# A minibinder against a Sporomusaceae phage protein

Target, a phage protein from Sporomusaceae or one domain of it: MELDELKQFLKVDGTDLDVVLTGYQAAAEAYLLNTGIAKDYTNALYKTLVTIFCGVLLENPTLLEVKGGIDSIGITFNALVAQLRLSQVTT

Starting binder, 76 residues: SPNFGAAAVAIALLGQWLLRMRRRRGGRDSPSMRRERRQLRRFIRENRREIEEFIRRHPQHAPEIREAIEEVLAED

Modelled complex:
């Protein structure tokens, strides 16, 4: 997803957060891949999950630890991950 | 268990650090911030290759990422 598109979804103005958001988006992609969800920006739910991930980190930056883990990002996020996972496994 | 890419985590943490340093003019770091800086410094050194690859793949952000690295590695 283009950084400008992500910033539009998150209602971020200016360039002060460009490095932070670039890192958050890459972390979201890696997190989702490790849960079994391949990168797919043609899928609206995938875009939504990346956007939610980045938004939660913007509001709660301490959730991202130096050890590279996030213990909890929210019940709603996990439910959407499960929904996306089921949609990719059915066939 | 879930795992993030080390480069992605490092870039996000560097971005957070850069924002904090730009906002903290003339003040000294707290003890917790000095500990956090030391931990980030170790993490950057341990993952430097992956971080440099990330910078190469994002050239439009390279100057700011390198500024953040310099701020973290700076002595004071």
């Amino acid at each position: 997803m283009e950084l400008d598109e992500l910033k539009q979804f998150l209602k971020v103005d200016g360039t002060d957060l460009d490095v932070v958001l670039t890192g958050y988006q890459a972390a979201a992609e890696a997190y989702l891949l490790n849960t079994g969800i391949a990168k797919d920006y043609t899928n609206a739910l995938y875009k939504t999950l990346v956007t939610i991930f980045c938004g939660v980190l913007l509001e709660n930056p301490t959730l991202l630890e130096v050890k590279g883990g996030i213990d909890s990002i929210g019940i709603t996020f996990n439910a959407l991950v499960a929904q996306l996972r089921l949609s990719q496994v059915t066939t | 268990s879930p795992n993030f890419g080390a480069a992605a985590v490092a870039i996000a943490l560097l971005g957070q650090w850069l924002l904090r340093m730009r906002r903290r003019r003339g003040g000294r770091d707290s003890p917790s911030m000095r500990r956090e800086r030391r931990q980030l410094r170790r993490f950057i050194r341990e993952n430097r290759r992956e971080i440099e690859e990330f910078i190469r793949r994002h050239p439009q952000h390279a100057p700011e990422i390198r500024e953040a690295i310099e701020e973290v590695l700076a002595e004071d």

The site was largely helical, centred on the target's Val19 to Ala30 and flanked by its Asp16 loop and Leu57 to Glu65. The binder's first helix lay across it, with the second and third alongside. All structures and outcomes were computed, so the effects on binding are predictions, not measurements.

## The first helix and its neighbours

The first variant changed the binder's Gln16 to Arg, Gly27 to Ser and Gln39 to Arg. Gln16 had hydrogen-bonded to target Tyr24, while the others had no steady contact. It came out ahead of the start in the prediction and became the current lead. Arg16 packed against target Val20 and Pro61, and Arg39 formed a salt bridge with target Glu65. Arginine's long aliphatic stem and charged tip plausibly suited this mixed surface.

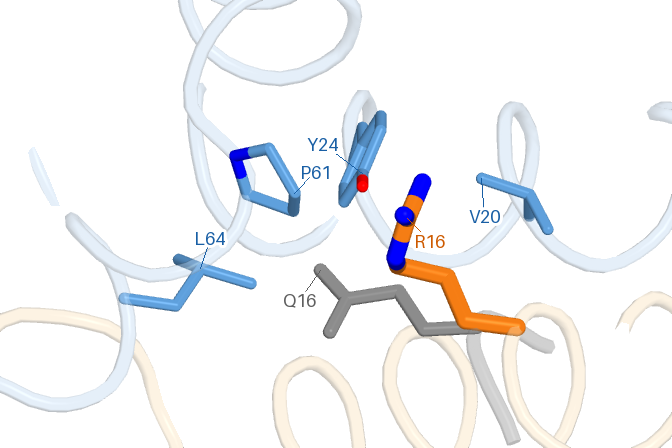
Gln16 to Arg near target Val20, Tyr24 and Pro61, with the old side chain gray, the new one orange and target residues blue. Dashes in these pictures mark polar contacts in a single prediction; the text goes by what most predictions agree on, which may be fewer bonds.

Next came Asn3 to Asp, Ala8 to Gln and Leu13 to Phe. Asn3 had made backbone hydrogen bonds with target Tyr31 and Asn34, Ala8 had rested on target Ala26 and Ala27, and Leu13 on target Glu65. The prediction put this variant far behind the current lead. Asp3 traded the bond to target Tyr31 for one to target Gly68, and Phe13 also reached target Leu64. Gln8 kept the same neighbours, perhaps at the cost of crowding a polar group against methyl groups.

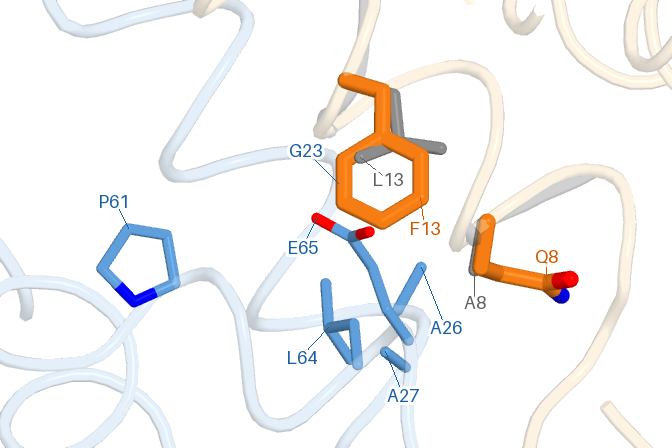
Ala8 to Gln and Leu13 to Phe near target Ala26, Ala27, Leu64 and Glu65.

Asn3 to Asp was then paired with Phe4 to Trp and Phe54 to Tyr. Phe4 had nestled among target Tyr31, Phe53, Leu64 and Ile70, and Phe54 had covered target Thr22 and Ala26. This combination came out far behind, with no reliable placement on the target. Tryptophan may have been too large for the hydrophobic pocket.

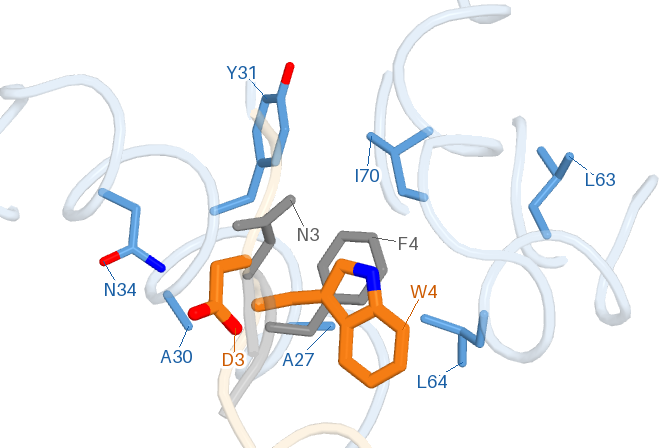
Phe4 to Trp and Asn3 to Asp near target Tyr31, Asn34, Leu64 and Ile70.

Another variant combined Ala12 to Leu, Phe54 to Leu and His58 to Gly. Ala12 had sat against target Gly23 and Tyr24, while Phe54 and His58 shared target Thr22. It fell far behind in the prediction and could not be positioned with confidence. A glycine lets helices approach closely, which probably left little room for leucine opposite it.

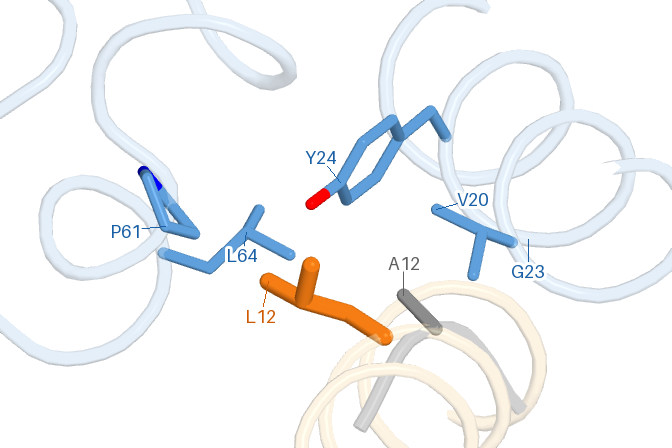
Ala12 to Leu, laid onto the earlier pose, near target Gly23 and Tyr24.

The substitutions Ala8 to Tyr, Arg16 to Val and Leu19 to Glu altered the residues facing target Ala26 and Ala27, Val20 and Pro61, and Asp16, respectively. Far behind the current lead, the model had no dependable binding mode. Tyrosine could have wedged the helices apart, and glutamate could have been repelled by target Asp16.

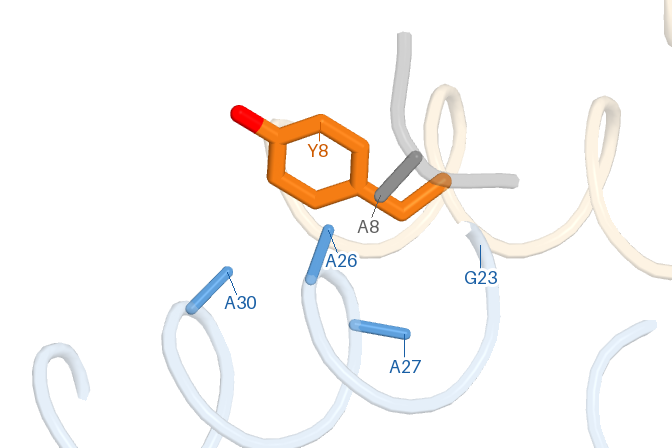
Ala8 to Tyr near target Gly23, Ala26, Ala27 and Ala30.

## Around target Thr22 and Tyr31

Leu19 to Phe, His58 to Arg and His61 to Tyr followed. Leu19 had lain against target Asp16, and both histidines against target Thr22, to which His61 also hydrogen-bonded. The variant came out behind. Phe19 extended to target Leu17, Tyr61 reached target Leu3, and binder Asn3 packed on target Tyr31. However, Arg58 only grazed the target and the hydrogen bond to the threonine disappeared, losses that may have outweighed the added packing.

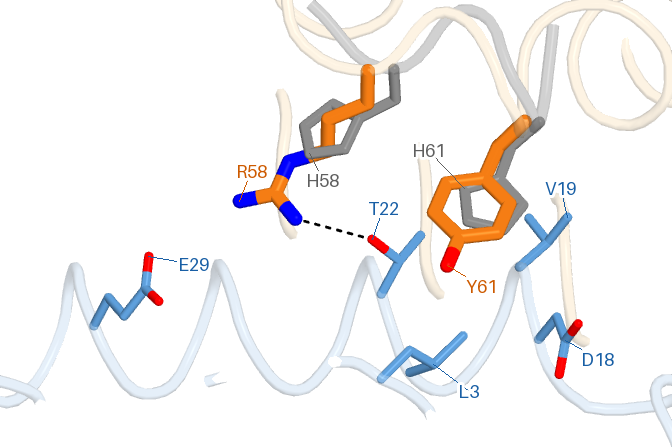
His61 to Tyr and His58 to Arg near target Leu3, Thr22 and Glu29.

The next variant carried Phe4 to Ile, Gly15 to Tyr and Arg16 to Leu. Phe4 had occupied the pocket by target Tyr31, Gly15 had skimmed target Val19 and Val20, and Arg16 had spanned target Val20 and Pro61. In the prediction it finished far behind, its position uncertain. A large ring replacing glycine may have obstructed the approach of the helices.

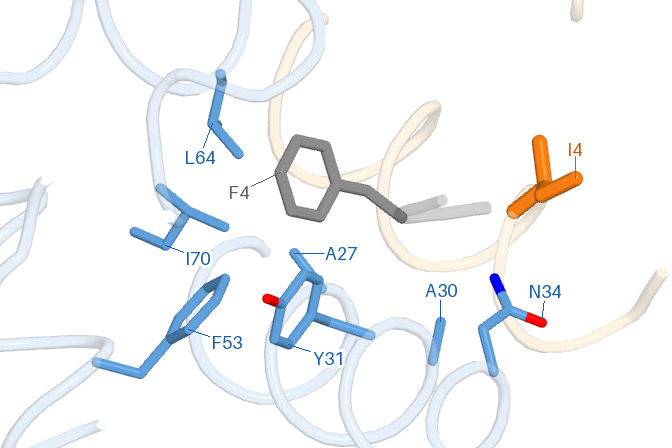
Phe4 to Ile, laid onto the earlier pose, near target Tyr31, Phe53, Leu64 and Ile70.

Asn3 to Val, Ile11 to Ala and Arg39 to Leu replaced residues that had engaged target Tyr31 and Asn34, Gly23, and Glu65, respectively. The result came out far behind. Val3 touched target Asn34 without the backbone hydrogen bonds, Ala11 scarcely reached the target, and the salt bridge was gone. New packing between binder His61 and target Val19 apparently did not compensate.

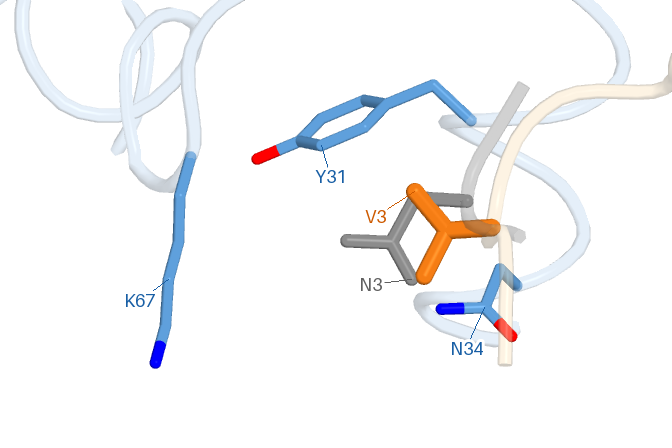
Asn3 to Val near target Tyr31, Asn34 and Lys67.

A further variant took Asn3 to Thr, Leu13 to Gln and Phe54 to Trp, at sites that had met target Tyr31 and Asn34, Glu65, and Thr22 and Ala26. The prediction placed it behind the current lead. Thr3 made no steady contact, Gln13 only brushed target Glu65, and Trp54 missed target Ala26. Binder His58 also left target Thr22, suggesting that the larger ring disturbed this patch.

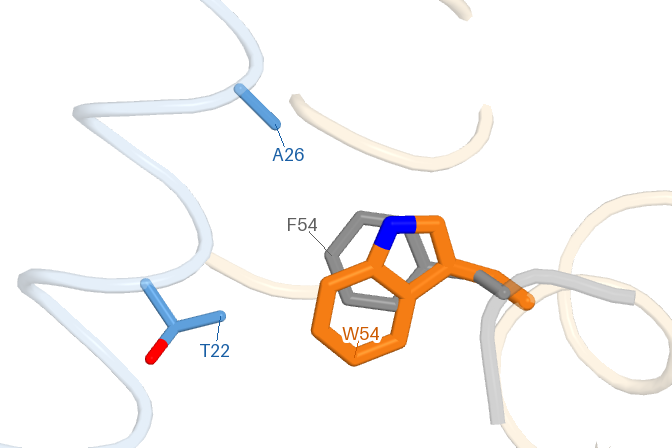
Phe54 to Trp near target Thr22 and Ala26.

Gly5 to Pro was combined with Leu19 to Glu and Phe54 to Tyr. Gly5 had lightly touched target Ala30, Leu19 had contacted target Asp16, and Phe54 had covered target Thr22 and Ala26. This set came out far behind and yielded no trustworthy complex. Proline may have distorted the first helix, and glutamate again risked charge repulsion.

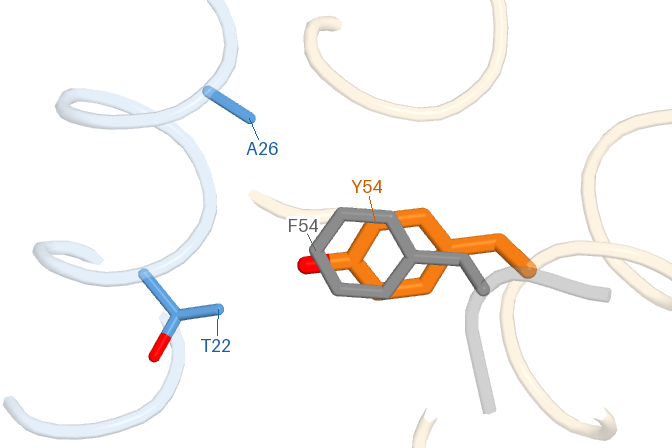
Phe54 to Tyr near target Thr22 and Ala26.

## The hydrophobic pocket and the Gly23 surface

Phe4 to Leu, Ile11 to Val and Trp17 to Tyr were tested together. Phe4 had filled the pocket by target Tyr31, Ile11 had covered target Gly23, and Trp17 had no steady partner. Coming out ahead in the prediction, this variant became the current lead. Leu4 retained target Tyr31, Phe53 and Ile70 but not Leu64, Val11 stayed on target Gly23, and Tyr17 remained free. Binder Leu13 loosened from target Glu65. The slightly smaller side chains may have seated the helix more comfortably, although the contacts alone did not explain the gain.

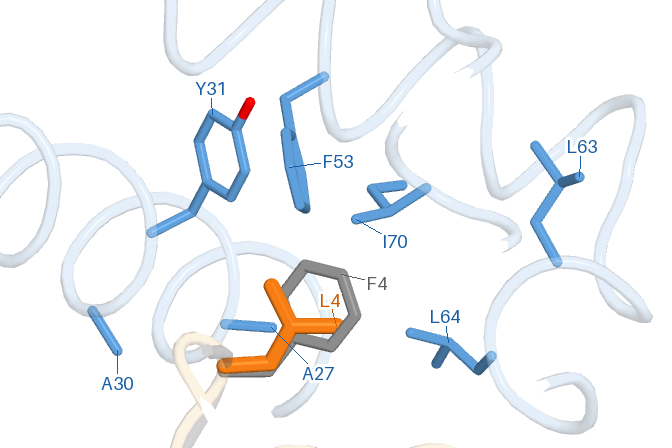
Phe4 to Leu near target Tyr31, Phe53, Leu64 and Ile70.

On this background came Asn3 to Leu, Leu4 to Met and Ala8 to Ile. Asn3 had bonded to target Asn34, Leu4 had occupied the pocket, and Ala8 had faced target Ala26 and Ala27. The variant ended far behind, without a well-defined pose. As with glutamine and tyrosine, extra bulk at position 8 was a likely contributor.

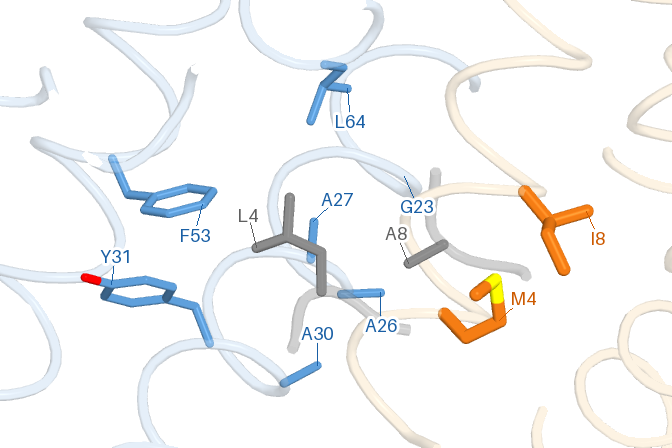
Leu4 to Met and Ala8 to Ile, laid onto the earlier pose, near target Ala26, Ala27, Tyr31 and Phe53.

Val11 to Leu, Leu13 to Tyr and Arg16 to Ile changed residues lying on target Gly23, just beside Leu64 and Glu65, and across Val20 and Pro61. The prediction left this variant far behind, with no credible placement. Like valine and leucine, isoleucine at position 16 lacked arginine's reach and polar tip, which may have mattered.

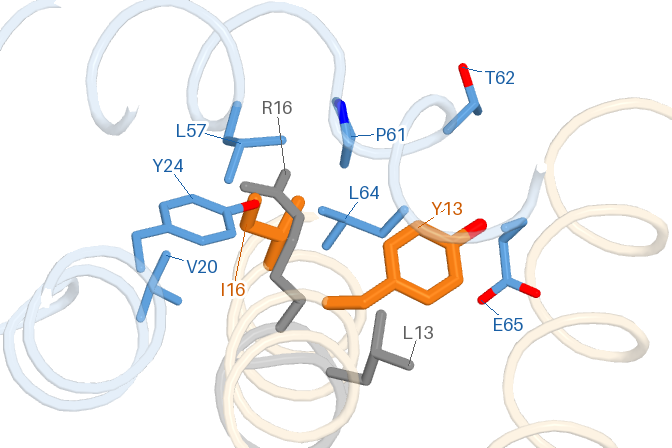
Arg16 to Ile and Leu13 to Tyr near target Val20, Tyr24, Pro61 and Glu65.

Next were Leu4 to Ile, Leu13 to Val and His61 to Phe. Leu4 had sat in the pocket, Leu13 had grazed target Leu64 and Glu65, and His61 had hydrogen-bonded to target Thr22. They came out far behind. Val13 met target Glu65, and Phe61 spread over target Asp18, Val19 and Thr22 but could not hydrogen-bond. Ile4 lost steady contact, and binder Asn3, Val11 and Phe54 lost interactions while Ala8 gained target Gly23. Isoleucine's branch near the backbone may have fitted the pocket poorly and shifted the helix.

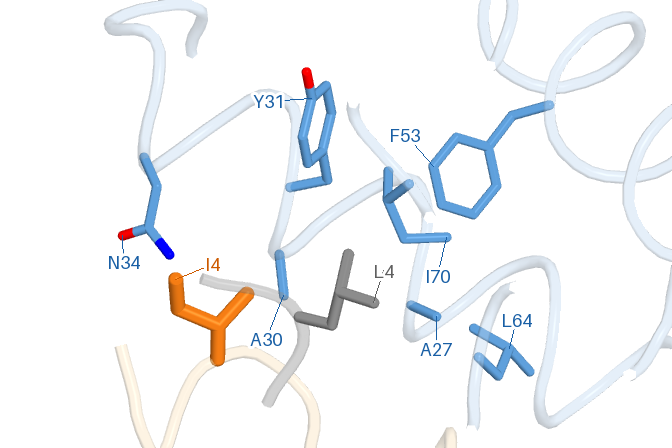
Leu4 to Ile near target Tyr31, Phe53, Leu64 and Ile70.

Ala12 to Leu, Leu13 to Tyr and His58 to Glu affected residues adjoining target Gly23 and Tyr24, Leu64 and Glu65, and Thr22. This variant also came out far behind, its orientation unresolved. Crowding at position 12 was again a plausible cause.

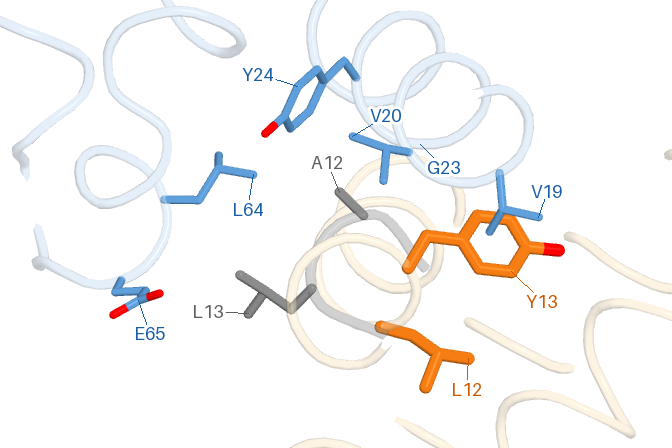
Ala12 to Leu and Leu13 to Tyr, laid onto the earlier pose, near target Gly23, Tyr24, Leu64 and Glu65.

## The rim of the interface

Arg20 to Lys, Gly26 to Ala and Asp29 to Asn involved residues with no steady target contact. The variant came out ahead in the prediction and became the current lead. The new residues also stayed clear of the target, but binder Arg16 gained a hydrogen bond to the backbone of target Leu58. Any benefit was presumably indirect, perhaps through a stiffer loop or less negative charge.

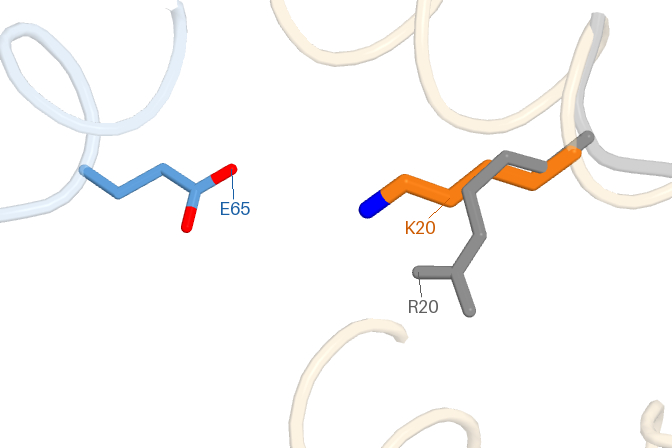
Arg20 to Lys near target Glu65.

## The interface as a whole

That variant was the best overall, far ahead of the start in the prediction and with a confidently modelled interface. It kept Leu4, Val11, Arg16, Tyr17, Lys20, Ala26, Ser27, Asn29 and Arg39 from the substitutions tested.

Final binder: SPNLGAAAVAVALLGRYLLKMRRRRASRNSPSMRRERRRLRRFIRENRREIEEFIRRHPQHAPEIREAIEEVLAED

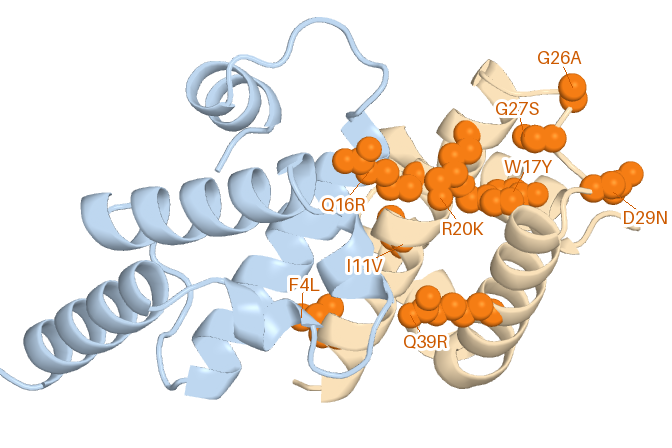
The final complex, with the target pale blue, the binder pale orange and side chains that differ from the start as orange spheres.

Because substitutions came in groups, individual preferences remained inferences. The predictions favored a compact helical face: binder Ala8 on target Ala26 and Ala27, Ala12 on target Gly23 and Tyr24, and Val11 on target Gly23. They favored a long, polar-tipped Arg16, which packed on target Val20 and Pro61 and hydrogen-bonded to target Tyr24 and Leu58.

Around this core, binder Phe54, His58 and His61 enclosed target Thr22, with His61 supplying a hydrogen bond. Binder Glu64 and Ile65 covered target Val19, while Leu19 packed on target Asp16 and Arg23 paired with its charge. Asn3, Leu4 and Arg39 belonged to the favored sequence, although their earlier contacts were not prominent in the final model.

The predictions argued against bulk at binder positions 8 and 12, tryptophan or isoleucine at 4, purely hydrophobic residues at 16, and losing the hydrogen bond at 61. They also favored keeping acidic groups away from target Asp16. The same chemistry may apply at target Glu65, where binder Glu36 remained as a nearby like charge.